# A minibinder against a Roadblock/LAMTOR2 domain

The target was a Roadblock/LAMTOR2 domain-containing protein from a hydrothermal vent metagenome.

Target sequence: MVDISLFDEIAKVNGYMGAVLSDYTGEVLVSDTGKIKKLDETSMHFNETFRTLHELTDSLGLGHMHTMDVKADNATVIMACSGMDARVHLHAFVIMSKNGSHALAKIALDNIITKSMKELSA

Starting binder: NMRRRLGRLLLILLLFIASKMQSKSYEEYLSMPDEELKKEYMSYLEEFLKDKNLTPEERKEFEKMFMKYLKQRAKRREERREWRRERR

Nothing was measured in the lab; every structure and outcome here was a computed prediction.

## Helix 1 and the target's two ends

Round 1 made the swap R8K in binder helix 1, and predicted binding moved neither up nor down. The arginine had formed a salt bridge with target E119, whereas the lysine lay against target D3, suggesting that the bridge was dispensable. The starting sequence remained the working design.

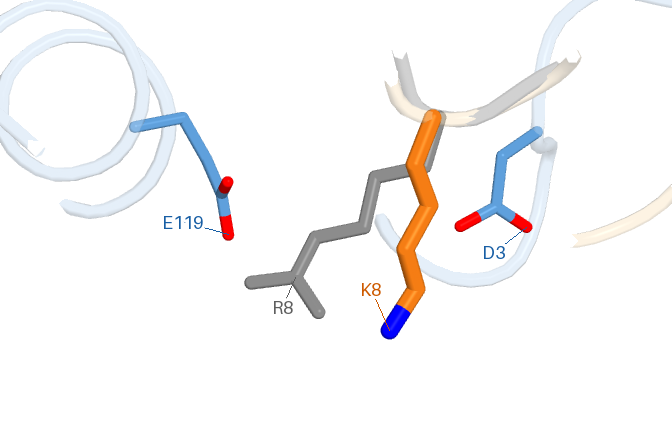
R8K beside target D3 and E119, with the old side chain in gray, the new one in orange and target residues in blue. In every panel, a dashed line is a polar contact in that particular model; the discussion ignores those that don't recur across predictions.

Round 2 tried S19N, and the modelled variant seemed no different as a binder. Serine and asparagine, both small and polar, rested against the same target loop residue, V88. The swap was not kept.

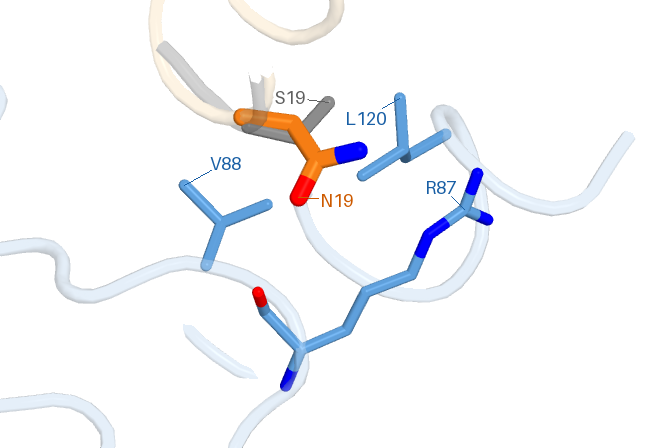
S19N with target R87, V88 and L120.

Round 3 paired G7V with L11Q, a change predicted to reduce affinity. Binder G7 had made a backbone-to-backbone hydrogen bond with target D3; valine lost it and leaned on target M1, V2 and D3. Glutamine kept the leucine's contacts with target V2 and V30 and bonded to the D3 backbone, but binder R8 and L10 let go of target E119 and V2, respectively. Added bulk at position 7 may have displaced the target's N-terminus, though neither swap was tested alone. Both were dropped.

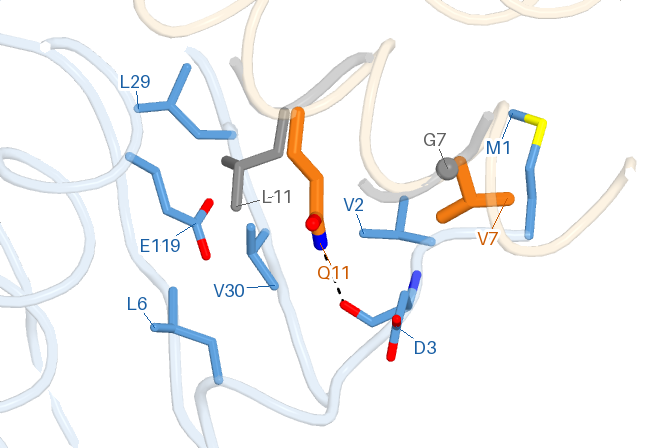
G7V and L11Q among target M1, V2, D3, V30 and E119.

Round 4 combined L15P with R73E, and the predicted effect on binding was severely detrimental. The variant could not be placed reliably on the target and was discarded. Binder L15 had nestled against target L29, L90 and S116, while R73, in binder helix 4, had formed salt bridges with target D23 and E27. Proline disrupts helices, and glutamate would face like charges, so either could have done the damage.

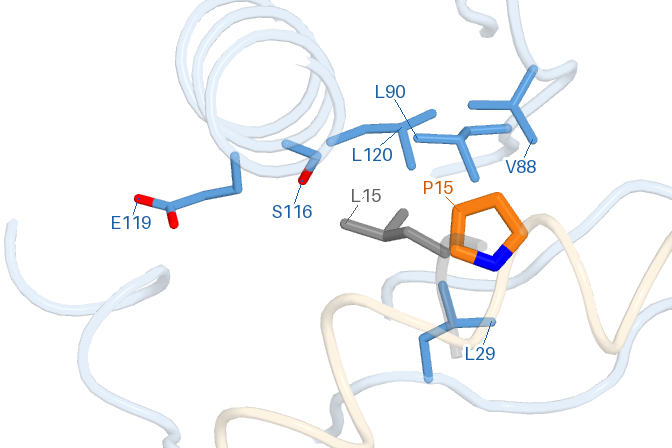
L15P laid onto the earlier design's pose, near target L29, L90, S116 and L120.

Round 5 put I12N together with L15P, making the binder a looser predicted partner. Position 12 only grazed the target, at E119 before and M1 afterward. Proline left the leucine's site for target V2 and L120, the binder shifted, and its G7, R8 and L10 lost their contacts. That would fit a distorted helix 1, although I12N may have contributed. The working design stood.

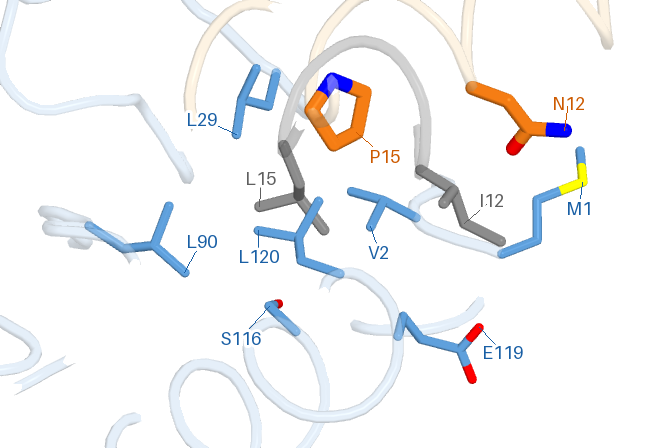
I12N and L15P with target M1, V2, L29, L90, E119 and L120.

Round 6 brought R8K and R88Q, and computed binding stayed level. This time the lysine both touched target D3 and bridged to target E119, much as arginine had. Binder position 88, at the C-terminus, made no lasting contact with either side chain. Neither swap went forward.

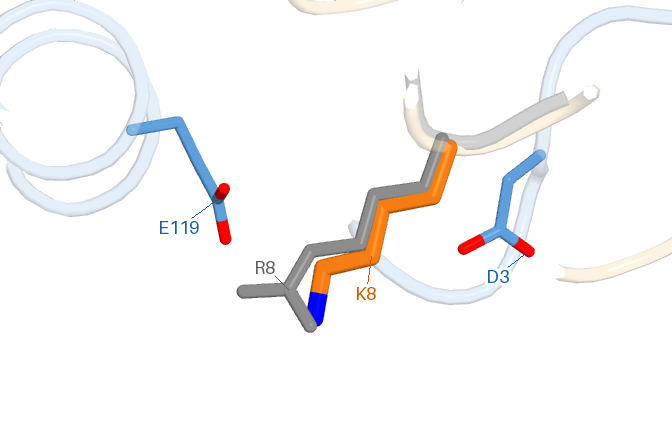
R8K with target D3 and E119.

## The target loop from Y24 to E27

Round 7 introduced R8F and Y29M, and the modelled complex seemed about as tight as before. Phenylalanine lay against target D3 and E119 without a salt bridge. In binder helix 2, methionine kept the tyrosine's contact with target T25 but lost its packing and hydrogen bond with target E27. Neither polar interaction appeared essential, and the swaps were left behind.

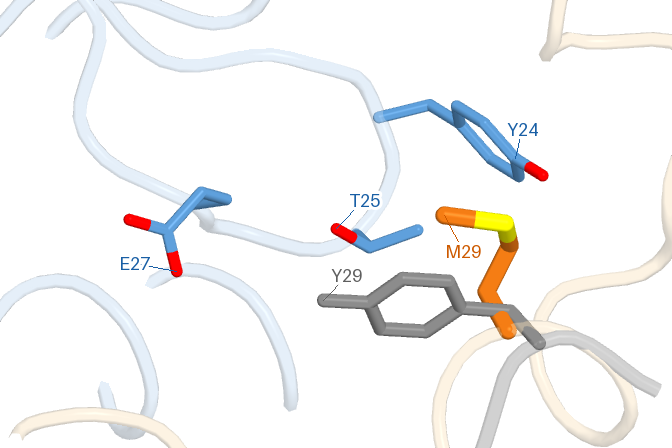
Y29M beside target Y24, T25 and E27.

Round 8 tested Q22N, which was predicted to be affinity-neutral. The shorter amide still hydrogen-bonded to the backbone of target R87 and H89, while trading contact with target Y24 for V88. Binder M21 lost its backbone bond to target Y24. Keeping the amide's bonds may explain the tolerance; glutamine stayed in the working design.

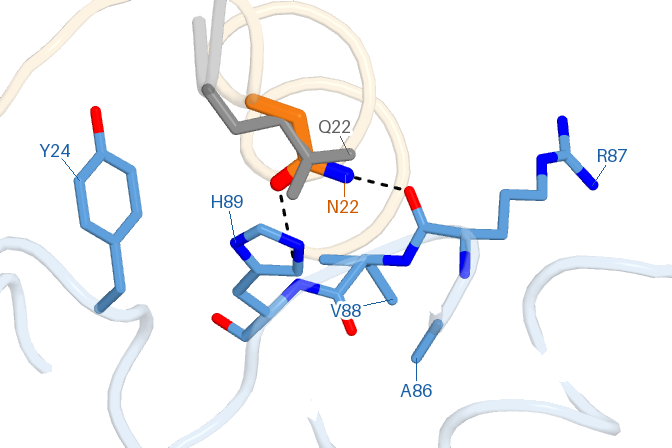
Q22N with target Y24, R87, V88 and H89.

Round 9 joined G7K to Y29H, with a neutral effect on predicted binding. Lysine gave up the backbone bond to target D3 and touched target I4, while histidine held only target T25. Glycine at position 7 was therefore apparently not required, and bulk alone seemed a poor explanation for round 3. Neither swap was adopted.

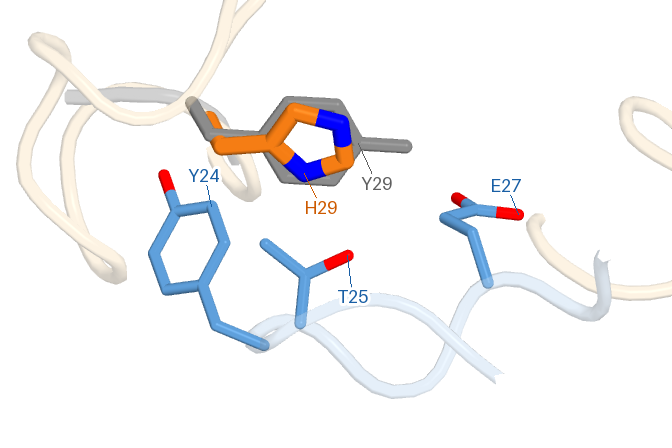
Y29H beside target Y24, T25 and E27.

## The target's acidic patches

Round 10 made L11R and R73Q, and the binder became a tighter predicted partner. Like leucine, R11 lay against target V2 and V30, but it also reached L6, hydrogen-bonded to the D3 backbone and formed salt bridges with D3 and E119. Arginine plausibly suited this site because its aliphatic stem could cover nonpolar surface while its tip met the acids. Binder R8 lost its own bridge to target E119, and Q73 replaced the bridges to target D23 and E27 with a hydrogen bond to E27. The contacts pointed toward R11 as the source of the gain, without proving it. Both swaps entered the working design.

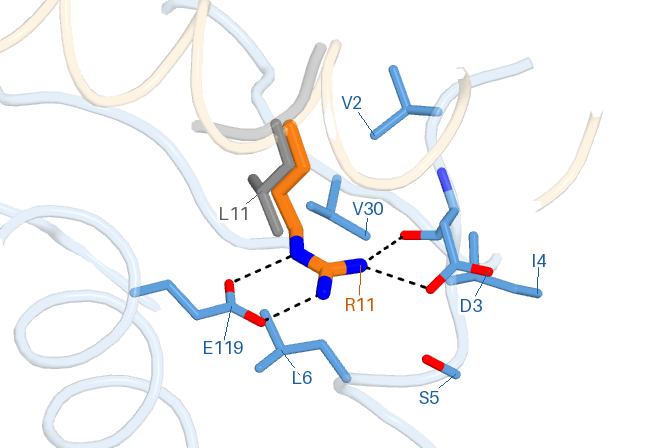
L11R among target V2, D3, L6, V30 and E119.

## The approach to helix 2

Round 11 tried K24M with Y26K, and predicted binding fell relative to the new working design. Binder position 24 bonded to target Y24 through its backbone, which methionine did too. Binder Y26 had rested on target T25 and R51; lysine lost that packing and bridged to target E48, with the positive R51 close by. Lost packing and repulsion may have outweighed the bridge, though K24M could not be excluded. The pair was set aside.

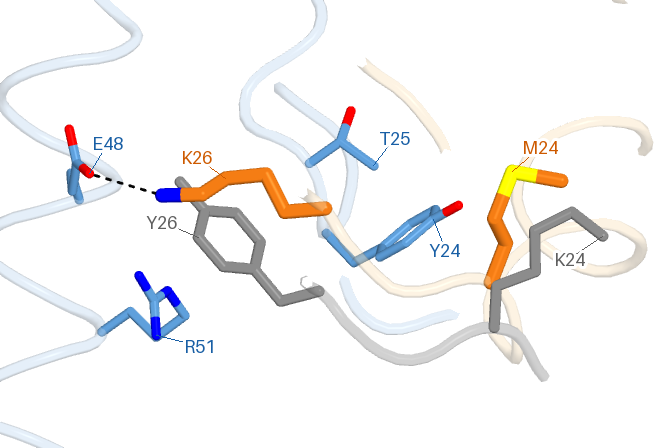
K24M and Y26K with target Y24, T25, E48 and R51.

## Along the face of helix 1

Round 12 combined R4N and L15M, and the modelled variant seemed a weaker binder. Binder R4 had only brushed target D3, and asparagine found no stable partner. Methionine kept the leucine's contacts with target L90 and S116 and added L120. Elsewhere, binder S19 left target V88 and binder R8 regained its bridge to target E119. These contacts did not clearly explain the decline, and neither swap was kept.

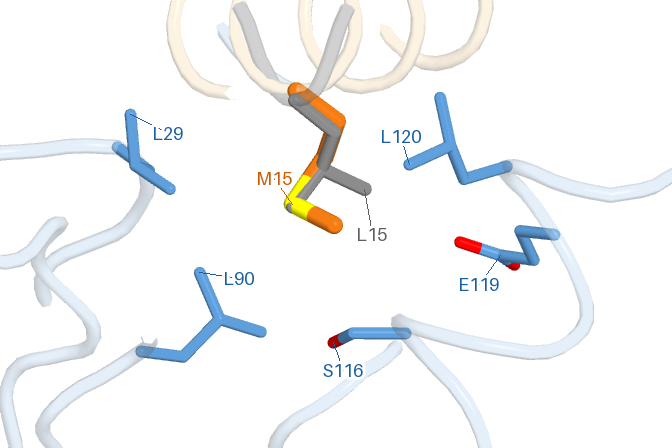
L15M with target L29, L90, S116, E119 and L120.

Round 13 brought R11A and S19M, a change predicted to reduce affinity sharply. Alanine touched only target V2, giving up the arginine's salt bridges, hydrogen bond and reach to target L6 and V30. Binder G7, M65 and K68 also lost hold of the target's N-terminus. Methionine at 19 kept target V88 and added R87, so losing arginine looked the likelier cause, though it was not isolated. The working design was unchanged.

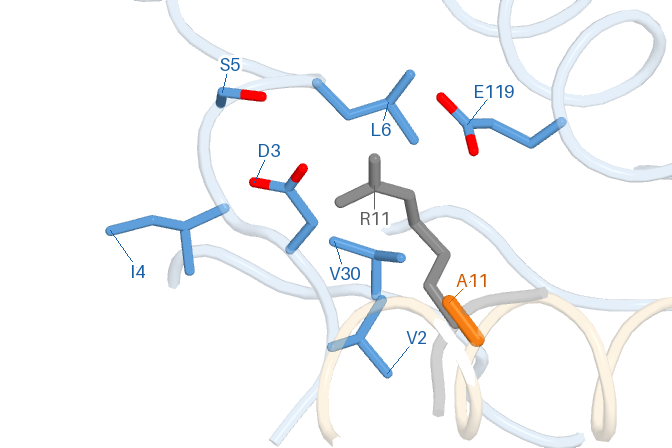
R11A among target V2, D3, L6, V30 and E119.

## The target helix from M44 to R51

Round 14 tested Y26L alone, and its predicted effect on binding was detrimental. Leucine touched target T25 and R51 just as tyrosine had, while binder R80 gained a bridge to target E48 and binder Q73 lost its hydrogen bond to target E27. The contacts gave no clear reason; perhaps a flat ring suited the target's arginine better than a short, branched chain. Leucine was not retained.

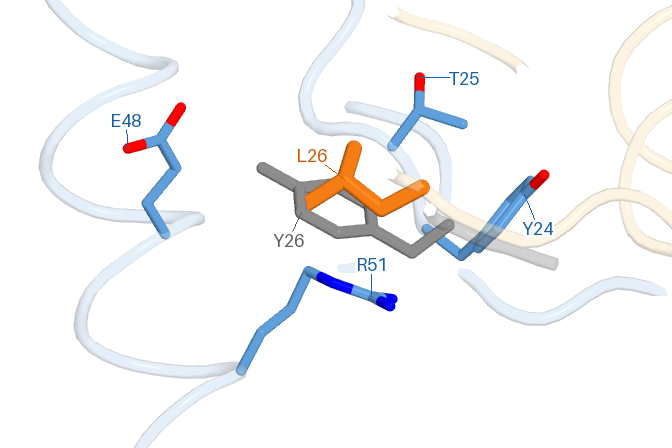
Y26L with target Y24, T25, E48 and R51.

Round 15 paired Y26K with R80F, giving the target a tighter predicted partner. The lysine again bridged to target E48 near R51, but now it also kept the packing against T25 and R51 and hydrogen-bonded to N47 and the backbones of T25 and M44. In binder helix 4, R80 had touched target M44 and bonded to the T25 backbone; phenylalanine instead spread across target M44, H45 and E48.

Removing that arginine may have freed the target backbone for lysine and eased the crowding of positive charge, which would fit the contrast with round 11. The ring's own packing, or the absence of K24M, could also have mattered. Both swaps joined the working design.

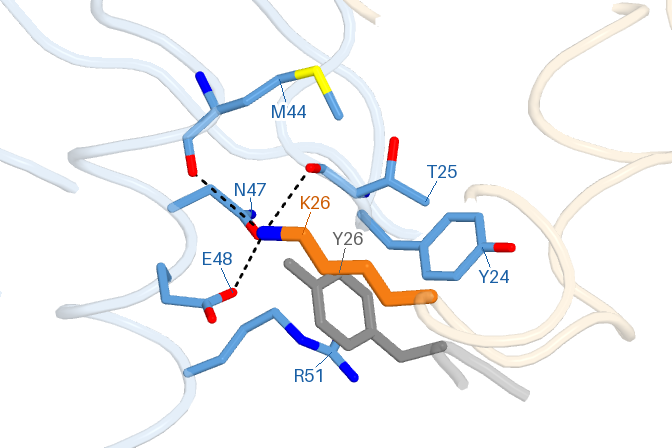
Y26K among target T25, M44, N47, E48 and R51.

## Helix 4 across the target's D23 to V28 loop

Round 16 made R8Q and Y69P, and computed binding dropped steeply, with no dependable placement of the binder. Binder R8 had touched target D3, and binder Y69 had hydrogen-bonded to the backbone of target V28. Since position 8 had tolerated lysine and phenylalanine, suspicion fell on proline, which would remove that bond and could bend helix 4. Both swaps were dropped.

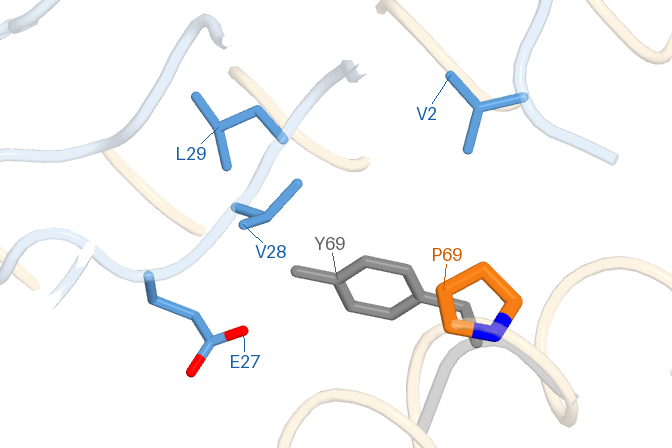
Y69P laid onto the earlier design's pose, near target V2, E27, V28 and L29.

Round 17 tried Q73R, and the modelled variant seemed a stronger binder. Glutamine had by then merely rested against target E27; arginine kept that contact and restored the salt bridges to target D23 and E27. Binder Y29 regained its packing against target E27, while binder R76 lost its bridge there. This single swap suggested that the acidic loop preferred a positive charge at 73, and that round 10 had probably gained despite R73Q. It was kept.

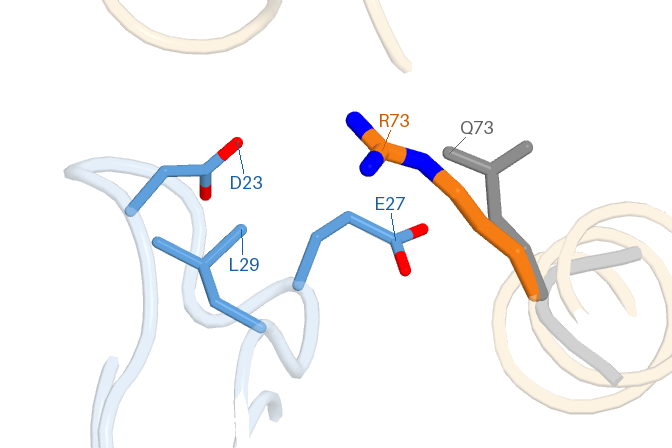
Q73R beside target D23, E27 and L29.

## The interface as a whole

The best design carried L11R, Y26K and R80F, with the original R73 restored, and was predicted to bind far better than the start.

Final binder: NMRRRLGRLLRILLLFIASKMQSKSKEEYLSMPDEELKKEYMSYLEEFLKDKNLTPEERKEFEKMFMKYLKQRAKRREEFREWRRERR

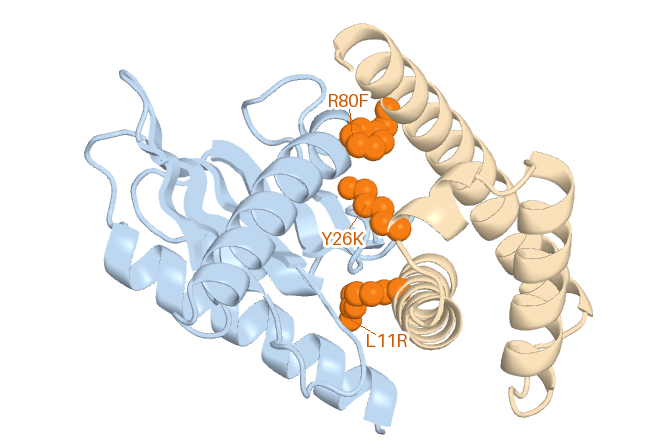
The whole final complex, with the target in pale blue, the binder in pale orange and the side chains that differ from the start as orange spheres.

The predictions favored a binder that met this target's acids with long positive side chains while covering the surface beside them. That meant arginine at binder position 11, lying over target V2, L6 and V30 to reach D3 and E119, and arginine at 73, facing target D23 and E27. Around target E48, they favored lysine at 26 together with phenylalanine at 80; lysine had no demonstrated benefit without that partner.

The favored design also kept leucine at 15 against target L90 and S116, an amide at 22 for the backbone of target R87 and H89, and tyrosine at 69 for the backbone of target V28. Binder positions 8 and 29 accepted varied side chains, and 19 accepted asparagine, without predicted gain.

The predictions argued against leucine at 26 and glutamine at 73. With less certainty, because these swaps came in pairs, they also argued against alanine or glutamine at 11, an acid at 73, and proline within the contacting helices at 15 or 69.